User: I have a nanobody designed against the bacterial flagellar protein FliL.

Target: MVNLARSGRILQTDMVFEGAHAETAESLKVIRPKVQHALILILSAETPESLQTLEGKEALAQRIRKALNALLKEDEKSGVKEVLFTNFIMQ

Starting binder: QVQLVESGGGLVRTGGSLRLSCAASGSLSDGLIFKWYRQAPGLQREWIATIYVSGRTRYASSVEGRFTGSRENEETVYLYLNNLEPEDTAVYYCEVVDLLLNESYWGQGTQVTVSS

The two are predicted to dock like this:
């Protein structure tokens, strides 16, 4: 749960990180606090306007995937392959 | 300061075996992943194995079944090269990725030469 930047709006979202390999999950667990911190920063910088469109949500998923792979020092072929939103509620 | 040293390379005949080692020292966490690469003359560097924090290892298809990675301890890994062929001739490199510090380091490489 995060407050969107300067809007007073609250975002609730659940995500699944699809790894290229089963070992990606192990690596993400090792750095779980860094993953959570990165997600908070990325989500808090979003605006409600950008997140209301399909393109905005897809762009957010790409930014998160890139950030997680930077934390792992991997790319999409060896680290996080896809970020999937399983719940996305703005209030 | 972090140092990463590969060793164990050399000249072997076709069908031979070698054990490469990669030892990391310095200010490192306990969240280390080791990756092995090789680079043959005139070719791009090729990923061949990743040894994860748990010791689980993944291999490129080109070496699976012949090469075995193992973790000696948190800072040292081995790569066992078996049934070597002339096509395995390359400089073998180790990379250590410190997941907790979000840093990576490379060794200088060790030469493996497989003669017919």
């Amino acid at each position: 749960m995060v407050n969107l930047a300067r809007s007073g709006r609250i975002l609730q979202t659940d995500m699944v990180f699809e790894g290229a390999h089963a070992e990606t999950a192990e690596s993400l667990k090792v750095i779980r606090p860094k993953v959570q911190h990165a997600l908070i920063l990325i989500l808090s910088a979003e605006t409600p306007e950008s997140l209301q469109t399909l393109e905005g949500k897809e762009a957010l998923a790409q930014r998160i995937r890139k950030a997680l792979n930077a934390l792992l020092k991997e790319d999409e072929k060896s680290g996080v392959k896809e970020v999937l939103f399983t719940n996305f509620i703005m209030q | 300061q972090v140092q990463l040293v590969e060793s164990g390379g050399g000249l072997v005949r076709t069908g031979g075996s070698l054990r490469l080692s990669c030892a990391a020292s310095g200010s490192l966490s306990d969240g280390l992943i080791f990756k092995w690469y090789r680079q043959a003359p005139g070719l791009q560097r090729e990923w061949i194995a990743t040894i994860y924090v748990s010791g689980r290892t993944r291999y490129a298809s080109s070496v699976e079944g012949r090469f075995t990675g193992s973790r000696e301890n948190e800072e040292t890994v081995y790569l066992y090269l078996n049934n070597l062929e002339p096509e395995d001739t390359a400089v073998y490199y180790c990379e250590v990725v410190d997941l907790l510090l979000n840093e990576s380091y490379w060794g200088q490489g060790t030469q493996v030469t497989v003669s017919s």

How does it sit?

Expert: Every structure and outcome here is a model's prediction, untested by experiment. With residues numbered sequentially along each chain, the binder's CDR2 meets an acidic helical stretch: Y52, R56 and R58 lie against target E23, R58 hydrogen-bonds to target H21, and S54 and the V53 backbone bond to target E26.

In CDR3, L99 nestles against target S27, V30 and L72, while L100 touches target V30 and makes a backbone hydrogen bond to target K34. Binder V97 and S104 rest on target K73. From CDR1, K35 bonds to that lysine's backbone and forms a salt bridge with target E74.

User: Compare each step with the best design so far, the parent. Does G31->R/I33->L/L100->T hurt or help binding?

Expert: It is predicted to hurt badly. In the parent, G31 and I33 of CDR1 only graze target V30 and S27, respectively, and L100 leans on target V30. The variant has no reliable pose. Threonine may give up nonpolar contact and arginine may crowd the interface, but the swaps' effects cannot be separated.

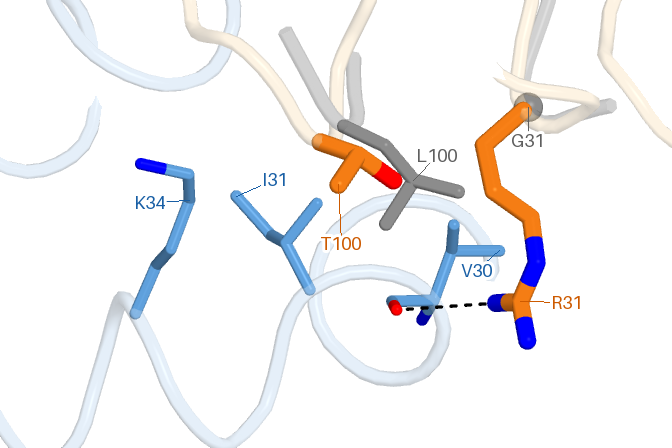
Binder swaps L100->T/G31->R near target V30, I31 and K34, with old side chains gray, new ones orange and target residues blue. Throughout, dashed lines are the polar contacts of just the one model drawn; the description keeps to bonds found in a majority of the models.

User: Does binding survive I33->V/Y52->T/L99->Q intact?

Expert: No, predicted binding weakens sharply. The parent has Y52 against target E23 and L99 in a largely nonpolar patch around target V30 and L72. The variant cannot be placed with confidence. Putting polar glutamine in that patch is a plausible cost, though either other swap could contribute.

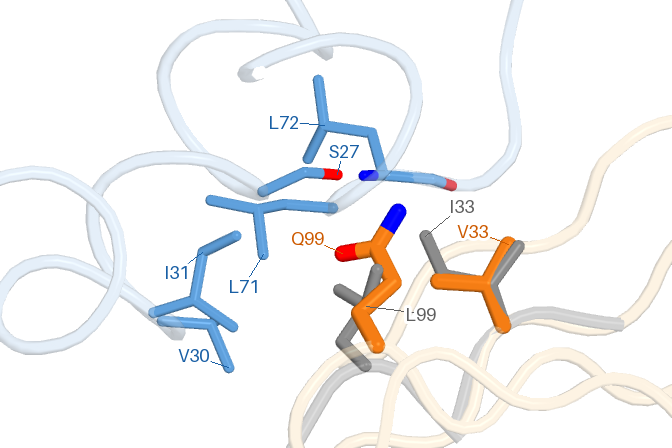
Binder L99->Q/I33->V, overlaid on the parent's pose, near target S27, V30 and L72.

User: Is binding impaired by K35->P/S54->N/S104->D?

Expert: Yes, severely, in the prediction, and no dependable pose emerges. Proline cannot keep binder K35's salt bridge to target E74 and may distort the strand. The other swaps alter side chains that bond to target E26 and touch target K73, so the blame may be shared.

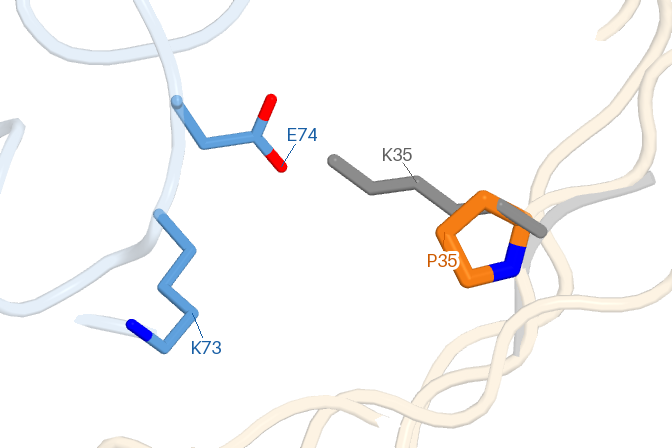
Binder K35->P, superimposed on the parent's pose, beside target K73 and E74.

User: True or false: Y52->Q/V53->K/R58->V binds less tightly than the parent.

Expert: True, it is predicted to bind far less tightly. These CDR2 positions meet target H21, E23 and E26 in the parent, and the variant's placement is uncertain. Losing both the aromatic ring and the long, positive arginine may leave this acidic stretch poorly matched.

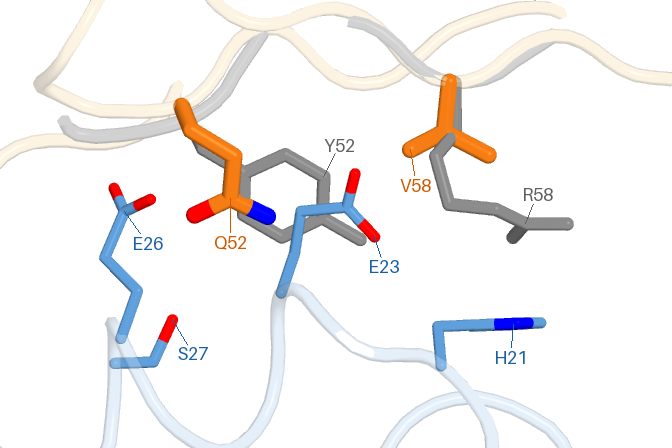
Binder Y52->Q/R58->V, laid onto the parent's pose, near target H21, E23 and E26.

User: Does R58->K/L99->F/S104->W weaken or strengthen binding?

Expert: It greatly weakens modelled binding. In the parent, R58 bonds to target H21, L99 fits among target S27, V30 and L72, and S104 touches target K73. The larger rings may not fit, but without a trustworthy pose that remains a guess.

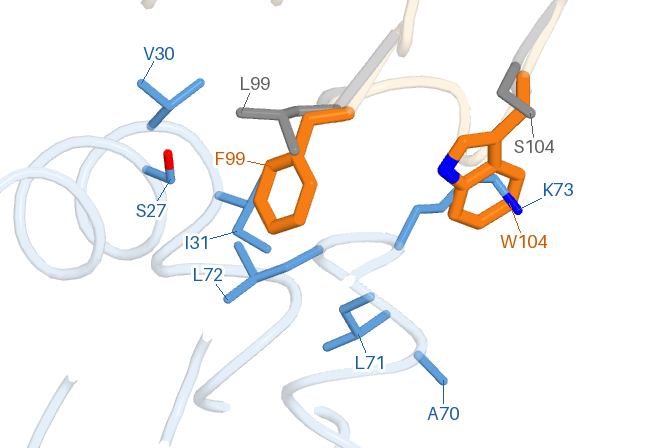
Binder L99->F/S104->W, overlaid on the parent's pose, near target V30, L72 and K73.

User: What is the expected binding outcome of L100->W?

Expert: Probably improved binding. Leucine at this CDR3 position touches target V30, whereas tryptophan spreads across target I31, P33 and K34 and keeps the backbone hydrogen bond to that lysine. Its broad ring probably covers the nonpolar parts of this helical surface better. This variant becomes the parent.

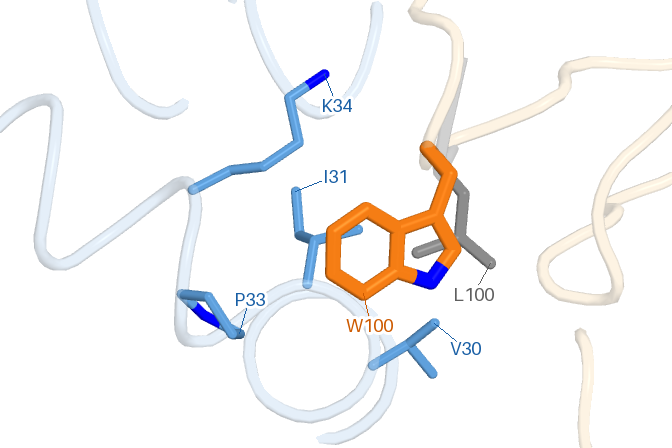
Binder L100->W beside target V30, I31, P33 and K34.

User: Say whether L28->I/Y52->W/N102->S hurts or helps binding.

Expert: It helps, by prediction, and all three swaps carry forward into the new parent. Binder N102 only skims the target, but S102 hydrogen-bonds to target K34 and the backbone of target L71, also nestling against that leucine. Binder W52 keeps the contact with target E23 and adds target H21. Binder position 28 makes no lasting contact either way.

Elsewhere, binder L99 gains a backbone hydrogen bond to target K34, binder R58 trades its hydrogen bond to target H21 for a salt bridge with target E23, and binder S104 eases off target K73. The serine's bonds are an attractive explanation, but this step does not isolate them.

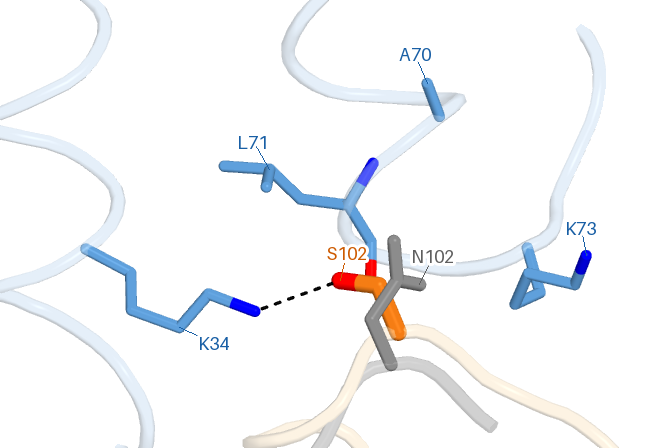
Binder N102->S among target K34, A70, L71 and K73.

User: Does binding survive S102->V intact?

Expert: No, it is predicted to weaken greatly. Valine touches target K34 and L71 but has no hydroxyl to bond with them. Binder L99 also loses its contact with target V30 and its backbone bond to target K34, suggesting that the small, polar serine helps seat the surrounding loop.

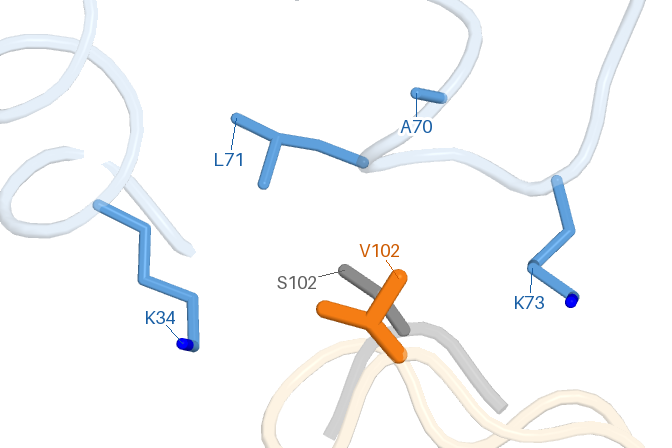
Binder S102->V next to target K34 and L71.

User: Is binding impaired by K35->L/W52->F/R56->K?

Expert: Yes, computed binding is heavily impaired, with no convincing pose. In the parent, K35 and R56 form salt bridges with target E74 and E23, respectively, and W52 covers target H21 and E23. Leucine cannot pair with a charge, which may matter more than the two conservative swaps, though none is tried alone.

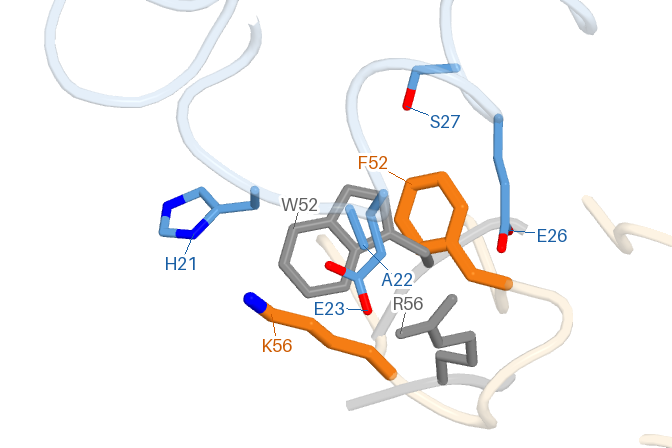
Binder W52->F/R56->K near target H21, E23 and E26.

User: True or false: S104->T binds less tightly than the parent.

Expert: False; predicted binding is roughly equal. Threonine rests on target K73, which serine only brushes, while binder W52 loses contact with target H21. These small changes may offset each other or simply matter little. The parent keeps S104.

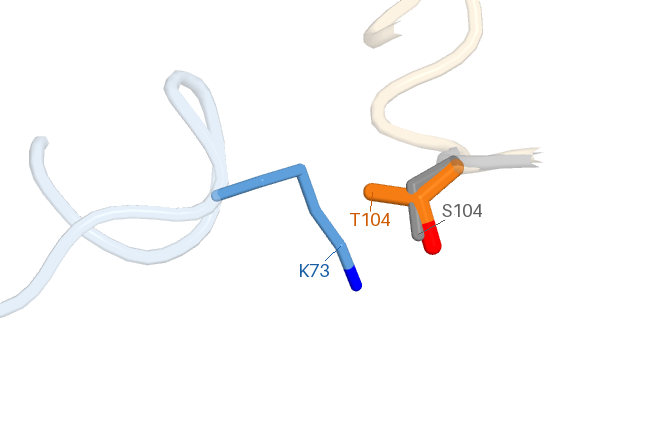
Binder S104->T beside target K73.

User: Does D30->I weaken or strengthen binding?

Expert: It weakens predicted binding by a wide margin. Binder D30, in CDR1, hardly reaches target V30, and isoleucine makes no persistent contact, so direct contacts explain little. However, binder V53 slips off target V30 and binder L99 loses its backbone bond to target K34. The aspartate may support the shape of the binding loops.

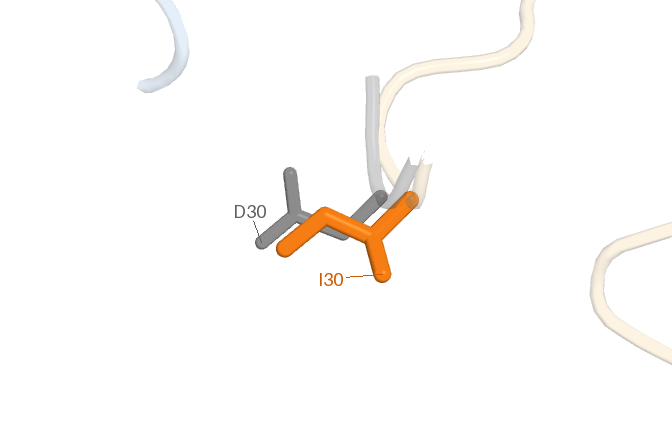
Binder D30->I, with no target residue near enough to be drawn.

User: What is the expected outcome of D30->F/R58->W/S102->T?

Expert: Probably much diminished binding, and the variant finds no clear placement. Tryptophan cannot reproduce binder R58's salt bridge to target E23. Threonine keeps a hydroxyl but may crowd target K34 and L71, and binder D30 again gives way to a hydrophobic residue. Any of these could be responsible.

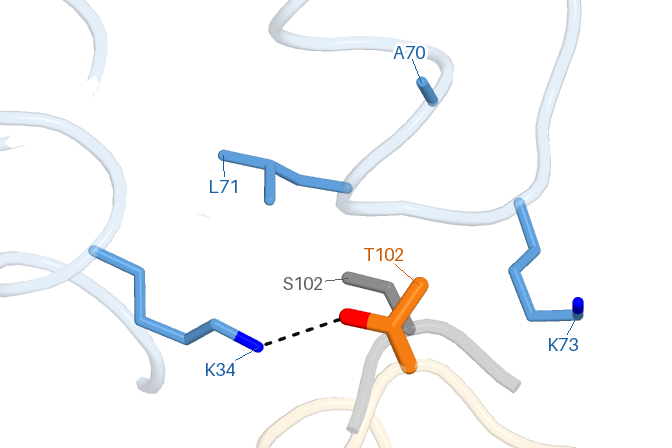
Binder S102->T near target K34, A70, L71 and K73.

User: Does S102->L hurt or help?

Expert: It hurts predicted binding severely, leaving no credible pose. Leucine's side chain cannot make serine's hydrogen bonds to target K34 and L71, and it needs more room. Together with the valine result, this suggests a tight site suited to a small polar residue.

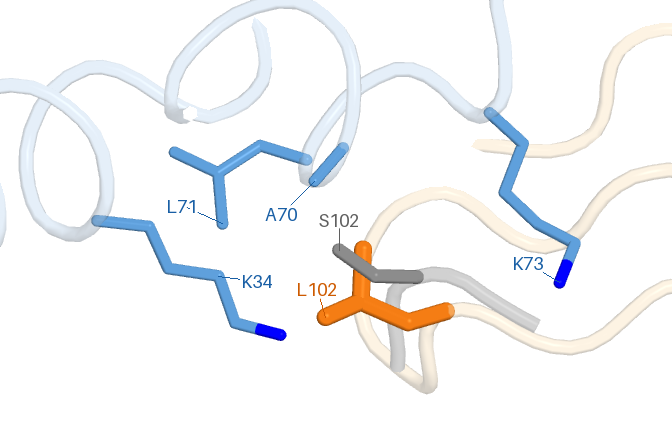
Binder S102->L alongside target K34 and L71.

User: Does binding survive R58->K intact?

Expert: No, modelled binding weakens. Lysine stays against target H21 and hydrogen-bonds to it, but the salt bridge with target E23 goes, as do binder S54's bonds to target E26. Positive charge alone seems insufficient; arginine's longer reach and broad tip may keep CDR2 aligned.

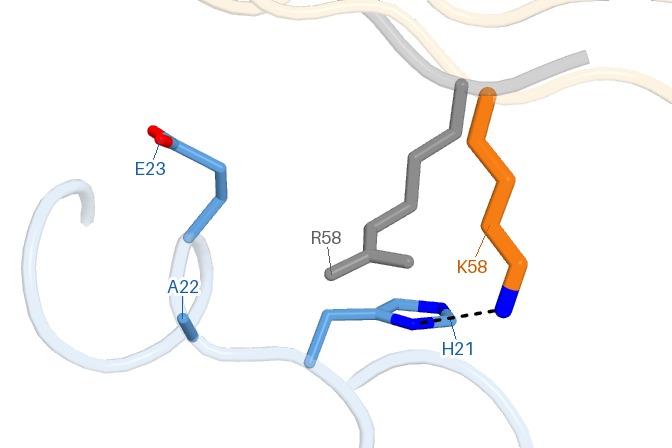
Binder R58->K by target H21, A22 and E23.

User: Is binding impaired by W52->Y?

Expert: No, it is predicted to be preserved. Tyrosine still lies on target E23 but leaves target H21, and binder R58 exchanges its salt bridge for a hydrogen bond to that histidine. Either ring seems adequate, so tryptophan probably contributes little to the gain from L28->I/Y52->W/N102->S. The parent retains W52.

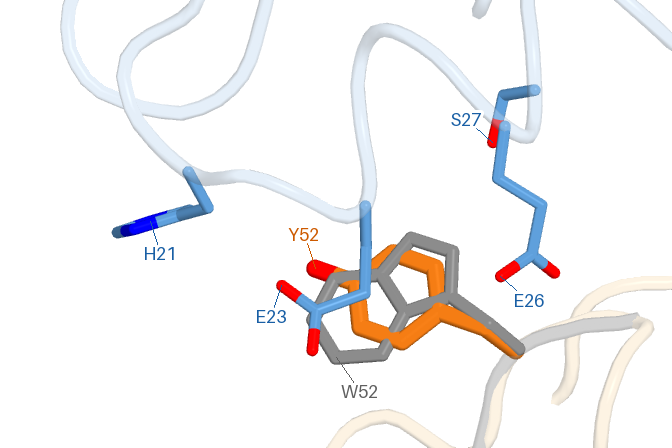
Binder W52->Y near target H21, E23, E26 and S27.

User: True or false: L101->W binds less tightly than the parent.

Expert: True, and the predicted loss is large. Both side chains merely graze target K34, so their own contacts do not explain it. Binder V53 loses touch with target V30, and binder L99 loses its backbone bond to target K34. The bulky ring may shift how CDR3 sits.

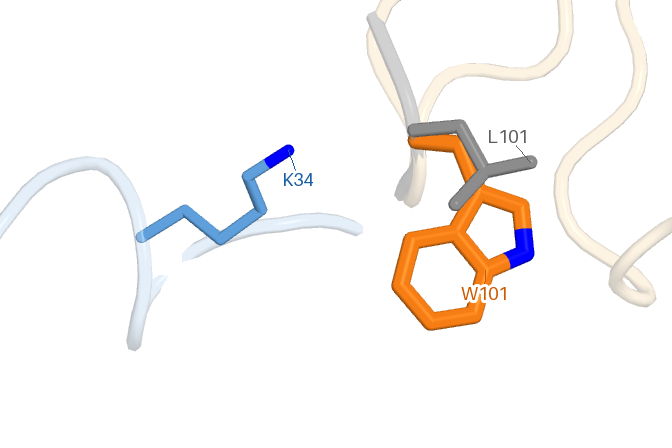
Binder L101->W near target K34.

User: Does W100->R weaken or strengthen binding?

Expert: It is expected to weaken it. Arginine keeps the backbone bond to target K34, but gives up tryptophan's spread over target I31, P33 and K34 to touch target V30 and bond to its backbone. Binder S102 gains a backbone bond to target K73, while binder V53 leaves target V30 and binder L99 loses its bond to target K34. The new polar contacts apparently cannot replace broad aromatic packing.

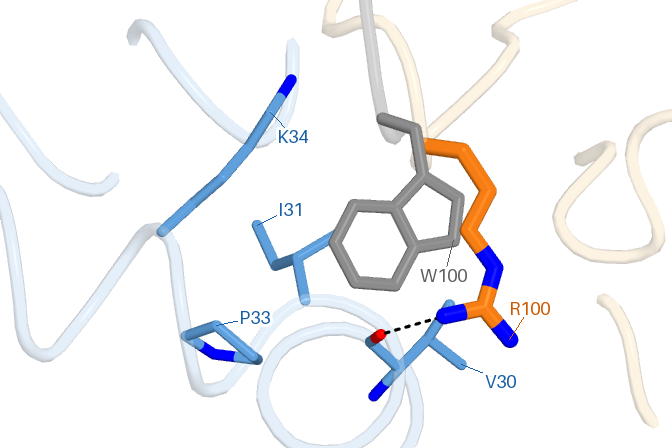
Binder W100->R beside target V30, I31, P33 and K34.

User: What is the expected outcome of S29->T/R56->N/L101->R?

Expert: Probably improved binding, and this variant becomes the parent. Binder N56 stays against target E23, with a hydrogen bond replacing arginine's salt bridge. Binder position 29 still has no stable contact, and R101, like the leucine, only brushes target K34. The contacts do not clearly explain the gain, and no single swap can take the credit.

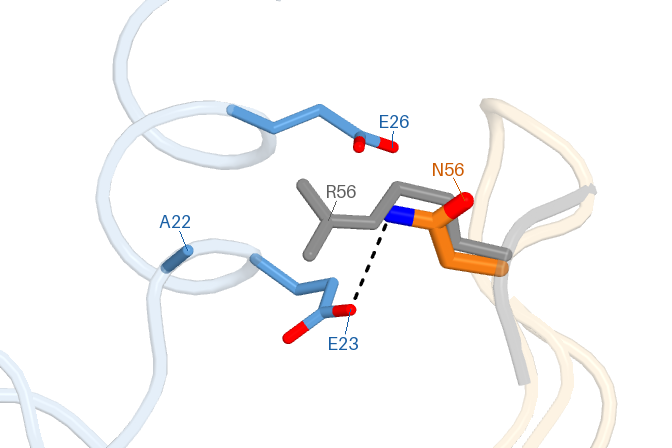
Binder R56->N near target A22, E23 and E26.

User: Which design is best overall?

Expert: The one carrying L28->I/S29->T/Y52->W/R56->N/L100->W/L101->R/N102->S. It is predicted to bind far better than the start, with a confidently modelled interface.

Final binder: QVQLVESGGGLVRTGGSLRLSCAASGSITDGLIFKWYRQAPGLQREWIATIWVSGNTRYASSVEGRFTGSRENEETVYLYLNNLEPEDTAVYYCEVVDLWRSESYWGQGTQVTVSS

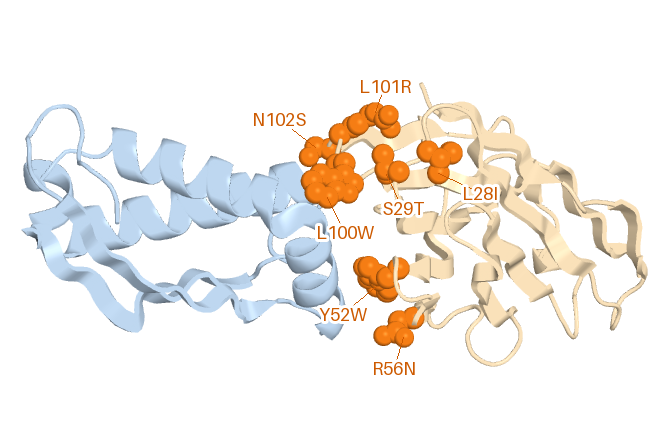
The whole final complex, with the target pale blue, the binder pale orange and side chains that differ from the start as orange spheres.

User: What does this target want from a binder?

Expert: The predictions favor a CDR3 that combines nonpolar packing with well-placed hydrogen bonds. That means leucine at 99 against target S27, V30, I31 and L72, tryptophan at 100 across target I31, P33 and K34, and a small, polar serine at 102 bonding to target K34 and L71. The backbones of binder L99 and W100 also hold target K34, and several setbacks coincide with losing the L99 bond.

In CDR2, they favor tryptophan or tyrosine at 52 and arginine at 58 around target H21 and E23, with binder V53 and S54 bonding to target E26. Neutral asparagine serves at binder position 56. The best design also keeps K35 paired with target E74 and V97 on target K73, though neither is probed alone.

On the binder, the predictions argue against valine or leucine at 102, arginine at 100 and even the conservative lysine at 58. They also disfavor isoleucine at 30 and tryptophan at 101, so a position with little direct contact is not necessarily free to change.